The target was the transcription factor CBF/NF-Y/archaeal histone domain-containing protein from Omnitrophica bacterium.

Target sequence: MSGINWDDKAKDIFDKVISNLPQFHRTIAEKLVKESAENLARDRNSSIVQEKDLVAAFFKEVPPAFKEMMRRLFNKLGIEYEE

Starting minibinder sequence: MKEYVDNLGKKLPRLMDEANKHPDPKSLPEQEKLIYKAYLYLKKMSRYVELIESGKVGEKEKRKMEREIRKYARKFEKTLRKADKILDKVIANQ

All structures and changes in binding described here were predicted, not measured.

## Variant 1: A19W

The first replacement put tryptophan at binder Ala19, which lay in helix 1 against target Phe24. With A19W, the complex was predicted to be less stable. No reliable pose emerged, but the indole may have been too large for the space beside Phe24.

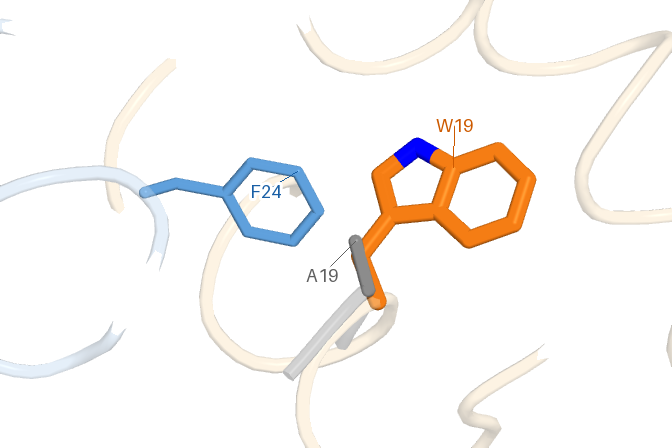
A19W beside target Phe24, with the old side chain in gray, the new one in orange and the target in blue. Each close-up shows one of several predicted models, with close polar atoms joined by dashes; the description keeps to bonds found in a majority of the models.

## Variant 2: G9W

Binder Gly9, also in helix 1, only grazed target Ala65. The G9W variant was predicted to perform far worse than the running best, still the starting design. Its placement was uncertain, although crowding of the target near Ala65 is a plausible cause.

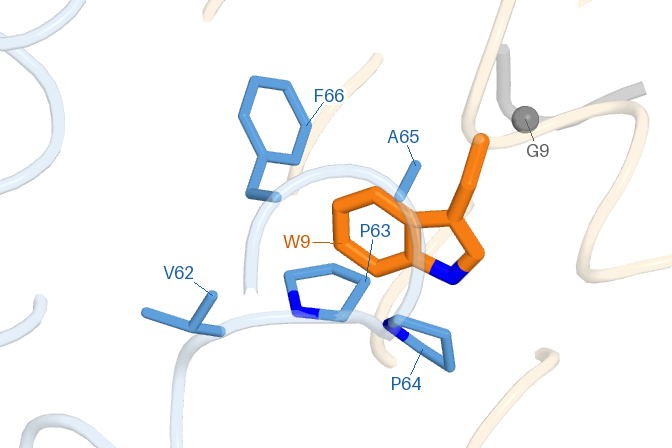
G9W laid onto the earlier design's pose, with target Val62 to Phe66.

## Variant 3: N20F

N20F replaced a polar helix 1 residue that rested on target Pro22 and Phe24. The running best remained by far the better predicted binder. The variant could not be positioned with confidence; perhaps the site needed a small amide able to form hydrogen bonds.

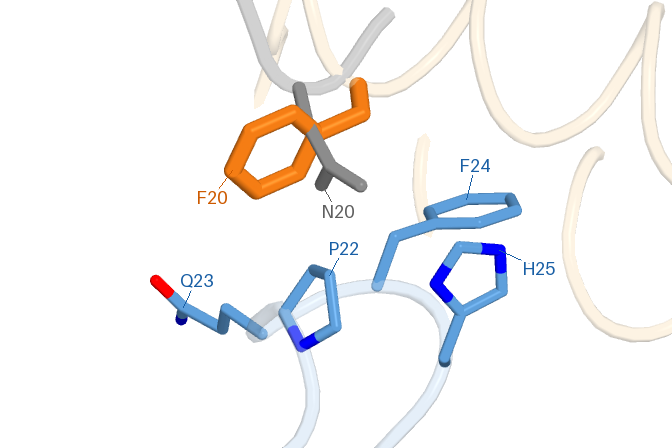
N20F with target Pro22, Gln23, Phe24 and His25.

## Variant 4: M16Q

Binder Met16 reached from helix 1 to target Phe24, His25, Ile28 and Phe66. With M16Q, predicted binding deteriorated sharply, and no dependable pose was found. Glutamine is close to methionine in length, so the likely penalty was the burial of a polar group among largely hydrophobic neighbours.

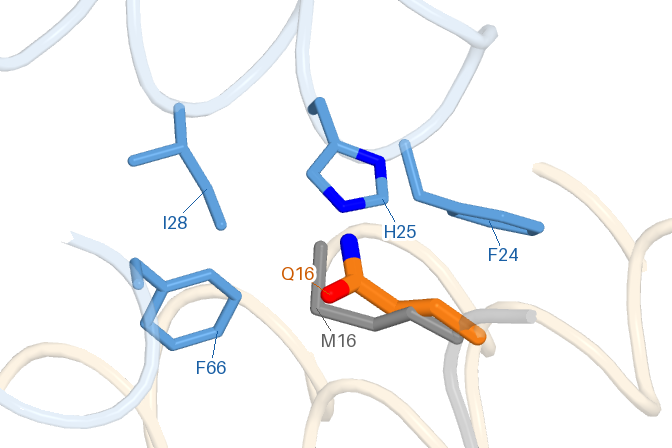
M16Q laid onto the earlier design's pose, with target Phe24, His25, Ile28 and Phe66.

## Variant 5: L12A

L12A shortened the helix 1 leucine that lay against target Phe66. The modelled complex was much less stable, and its geometry was uncertain. A lone methyl group probably could not reach the aromatic ring that leucine had covered.

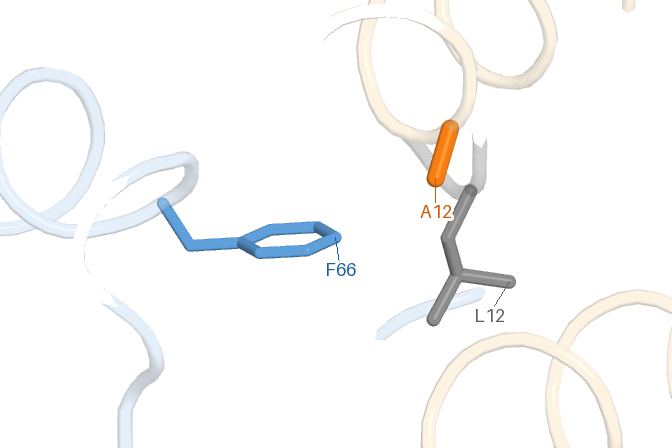
L12A with target Phe66.

## Variant 6: L12Y

L12Y offered target Phe66 an aromatic partner in place of the same leucine. This variant performed far worse in prediction than the running best and gave no trustworthy pose. The losses with both a smaller and a larger residue suggest that leucine's size and shape mattered.

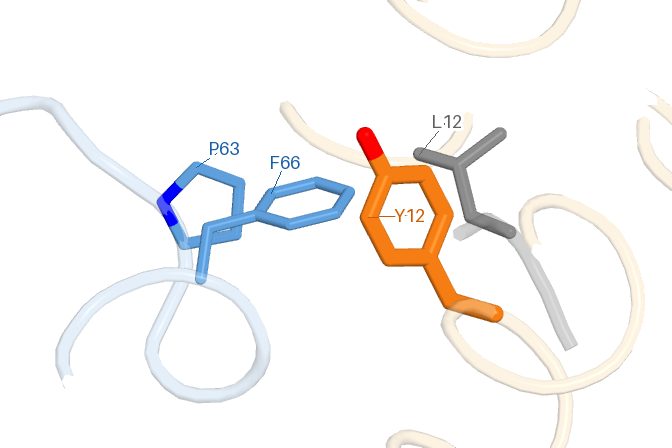
L12Y with target Pro63 and Phe66.

## Variant 7: I35E

In helix 2, I35E placed a charge where binder Ile35 had touched target Phe24. The running best was expected to remain much the better binder. The variant's binding mode was unresolved, but stripping water from a carboxylate beside a phenyl ring would presumably be costly.

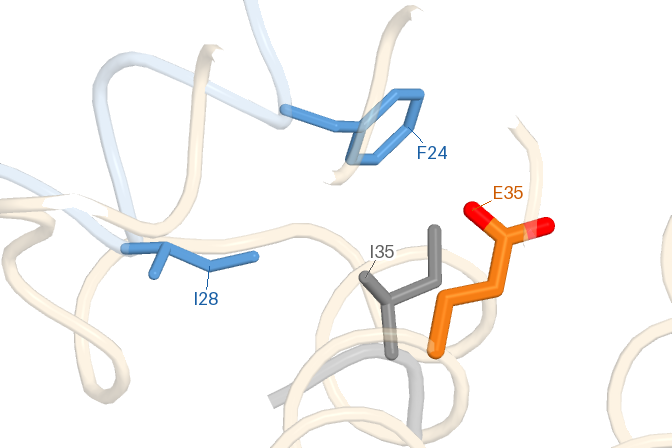
I35E laid onto the earlier design's pose, with target Phe24 and Ile28.

## Variant 8: M16W

M16W enlarged the binder residue seated among target Phe24, His25, Ile28 and Phe66. Computed binding deteriorated greatly, leaving no convincing pose. Taken with M16Q, this suggests that the site required both hydrophobicity and a slim, flexible side chain.

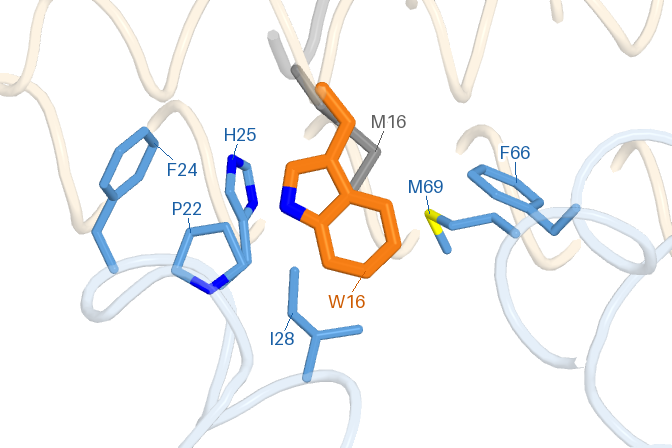
M16W with target Pro22, Phe24, His25, Ile28, Phe66 and Met69.

## Variant 9: Y39F

Binder Tyr39, in helix 2, contacted target Ile28, Leu32, Pro63 and Phe66 and formed a hydrogen bond to the backbone of Glu61. With Y39F, the complex was predicted to be far more stable, and this variant became the running best.

Phe39 kept the same packing partners while giving up the hydrogen bond. The hydroxyl may have cost more to bury than its bond repaid, or it may have kept the ring from settling into this nonpolar patch.

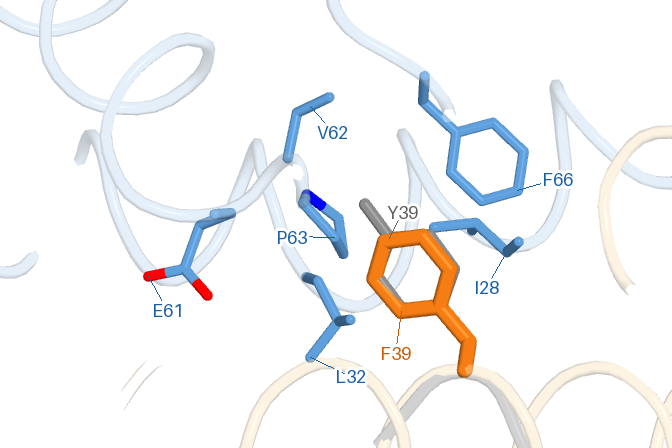
Y39F with target Ile28, Leu32, Glu61, Val62, Pro63 and Phe66.

## Variant 10: I35V

On the Y39F background, I35V trimmed a carbon from the binder isoleucine next to target Phe24. The variant was predicted to perform worse than the running best. Val35 still touched Phe24, though probably less snugly, which together with I35E points to a need for sufficient nonpolar bulk.

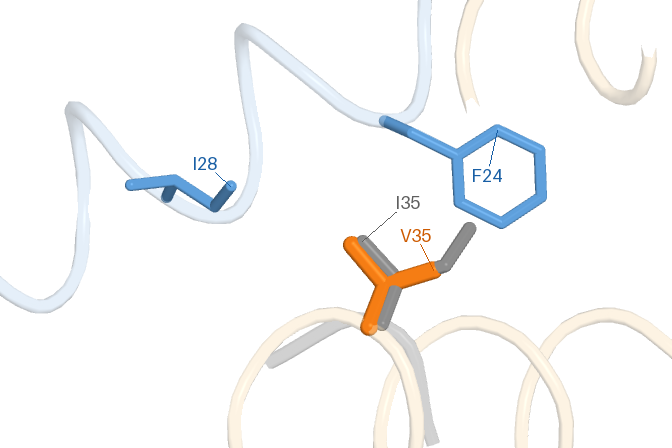
I35V with target Phe24 and Ile28.

## Variant 11: D88E

D88E lengthened an acidic residue in binder helix 3 that had no persistent contact with the target. The variant roughly matched the running best as a predicted binder and was not retained. Glu88 likewise made no lasting contact, as might be expected of a conservative change away from the interface.

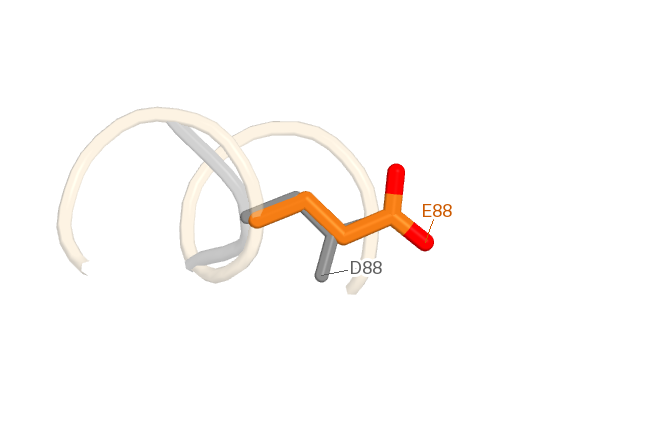
D88E, with no target residue near enough to be drawn.

## Variant 12: M16Q

M16Q was tried again, now alongside Phe39, with the binder methionine still contacting target Phe24, His25, Ile28 and Phe66. Predicted binding again deteriorated steeply, without a reliable pose. The gain at position 39 had apparently not relieved the need for a hydrophobic residue here.

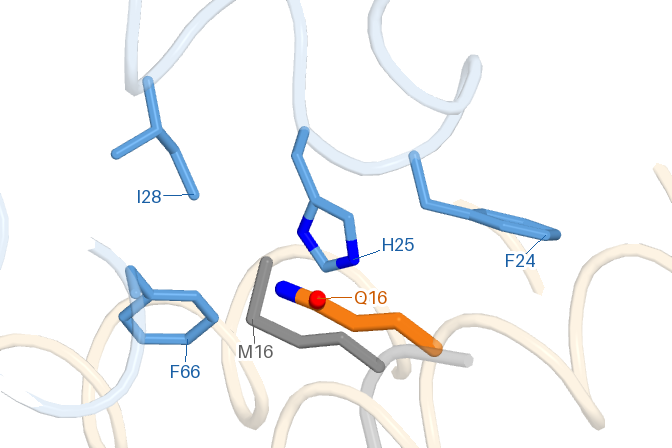
M16Q with target Phe24, His25, Ile28 and Phe66.

## Variant 13: P13F

P13F replaced the helix 1 proline that sat against target Ala65 and Phe66. The modelled complex was about as stable as before, so proline stayed. Phe13 kept the contact with Phe66 and exchanged Ala65 for target Met69, a trade that seems to have been roughly even.

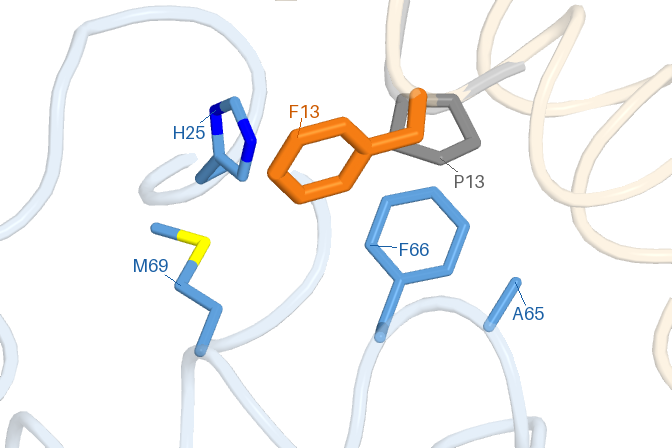
P13F with target His25, Ala65, Phe66 and Met69.

## Variant 14: D6F

Near the start of helix 1, binder Asp6 made only glancing contact with target Pro64. The D6F variant performed better in prediction than the running best, and the replacement was carried forward with Y39F.

Phe6 lay against target Pro64 and Ala65, while binder Pro13 lost its contact with Ala65. These small nonpolar residues probably suited a phenyl ring better than a carboxylate, allowing the hydrophobic interface to extend outward.

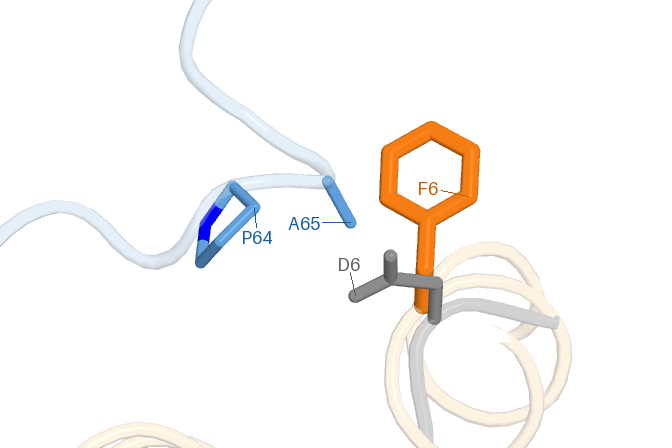
D6F with target Pro64 and Ala65.

## Variant 15: N20F

N20F was next made in the D6F/Y39F design. Here binder Asn20 touched target Pro22 and formed hydrogen bonds to His25 and to the backbone of Gln23 and Phe24. The running best remained the better predicted binder by a wide margin.

Phe20 kept only the Pro22 contact, and the hydrogen bond from binder Glu32 to target Thr27 also disappeared. The amide thus appears to have anchored a polar network that a phenyl ring could not maintain.

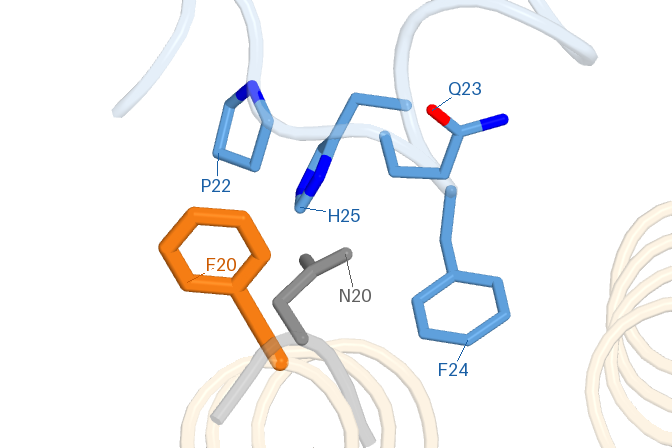
N20F with target Pro22 to His25.

## Variant 16: Q31K

Q31K introduced a positive charge at a helix 2 glutamine bordering target Phe24. Predicted binding deteriorated, and the replacement was dropped. Lys31 still contacted Phe24, but binder Asn20 lost its hydrogen bonds to target His25 and to the Gln23 and Phe24 backbone. The harm may therefore have been indirect, arising from a disturbance of the neighbouring network.

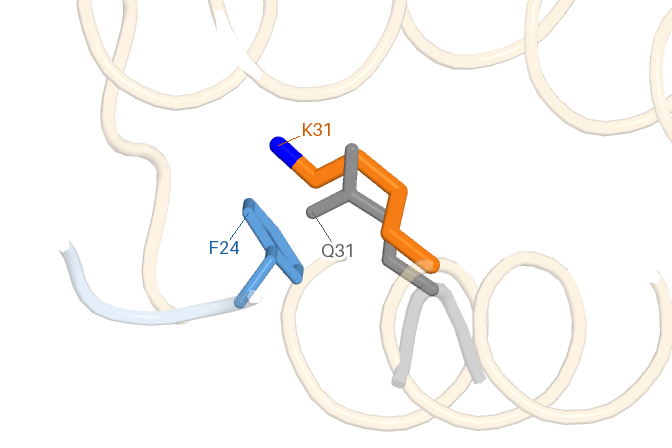
Q31K with target Phe24.

## The resulting design and the target's preferences

The best design overall was D6F/Y39F, which had a confidently modelled interface and was predicted to bind far better than the starting design.

Final sequence: MKEYVFNLGKKLPRLMDEANKHPDPKSLPEQEKLIYKAFLYLKKMSRYVELIESGKVGEKEKRKMEREIRKYARKFEKTLRKADKILDKVIANQ

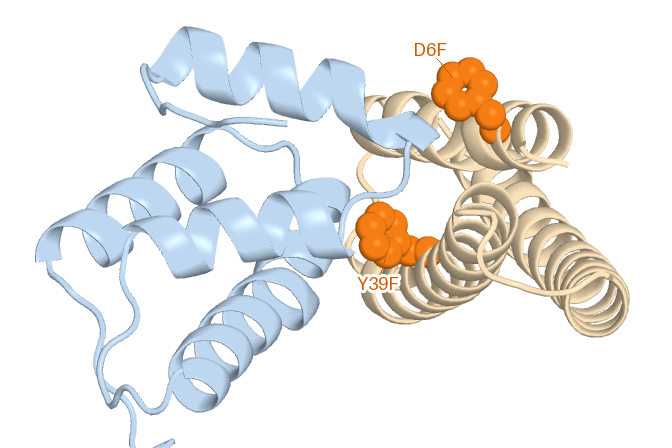
The final complex, with the target in pale blue, the binder in pale orange and the D6F/Y39F side chains as orange spheres.

The predictions favoured a closely fitted hydrophobic face on binder helices 1 and 2. At its centre, flexible Met16 spanned target Phe24 and Phe66, Leu12 covered Phe66, Ile35 met Phe24, and Phe39, without a hydroxyl, lay among Ile28, Leu32, Pro63 and Phe66. At the edges, they favoured binder Phe6 against target Pro64 and Ala65, a hydrogen-bonding Asn20 and a neutral Gln31. Binder Glu32 also formed hydrogen bonds to target Gln23 and Thr27, and binder Lys43 a salt bridge to target Glu61, although neither position was varied.

The predictions disfavoured polar or charged replacements at binder positions 16 and 35, shorter side chains at 12 and 35, lysine at 31, and the bulky aromatics tried at 9, 12, 16, 19 and 20. Added bulk improved predicted binding only at position 6, where the interface offered a nonpolar surface that had scarcely been used.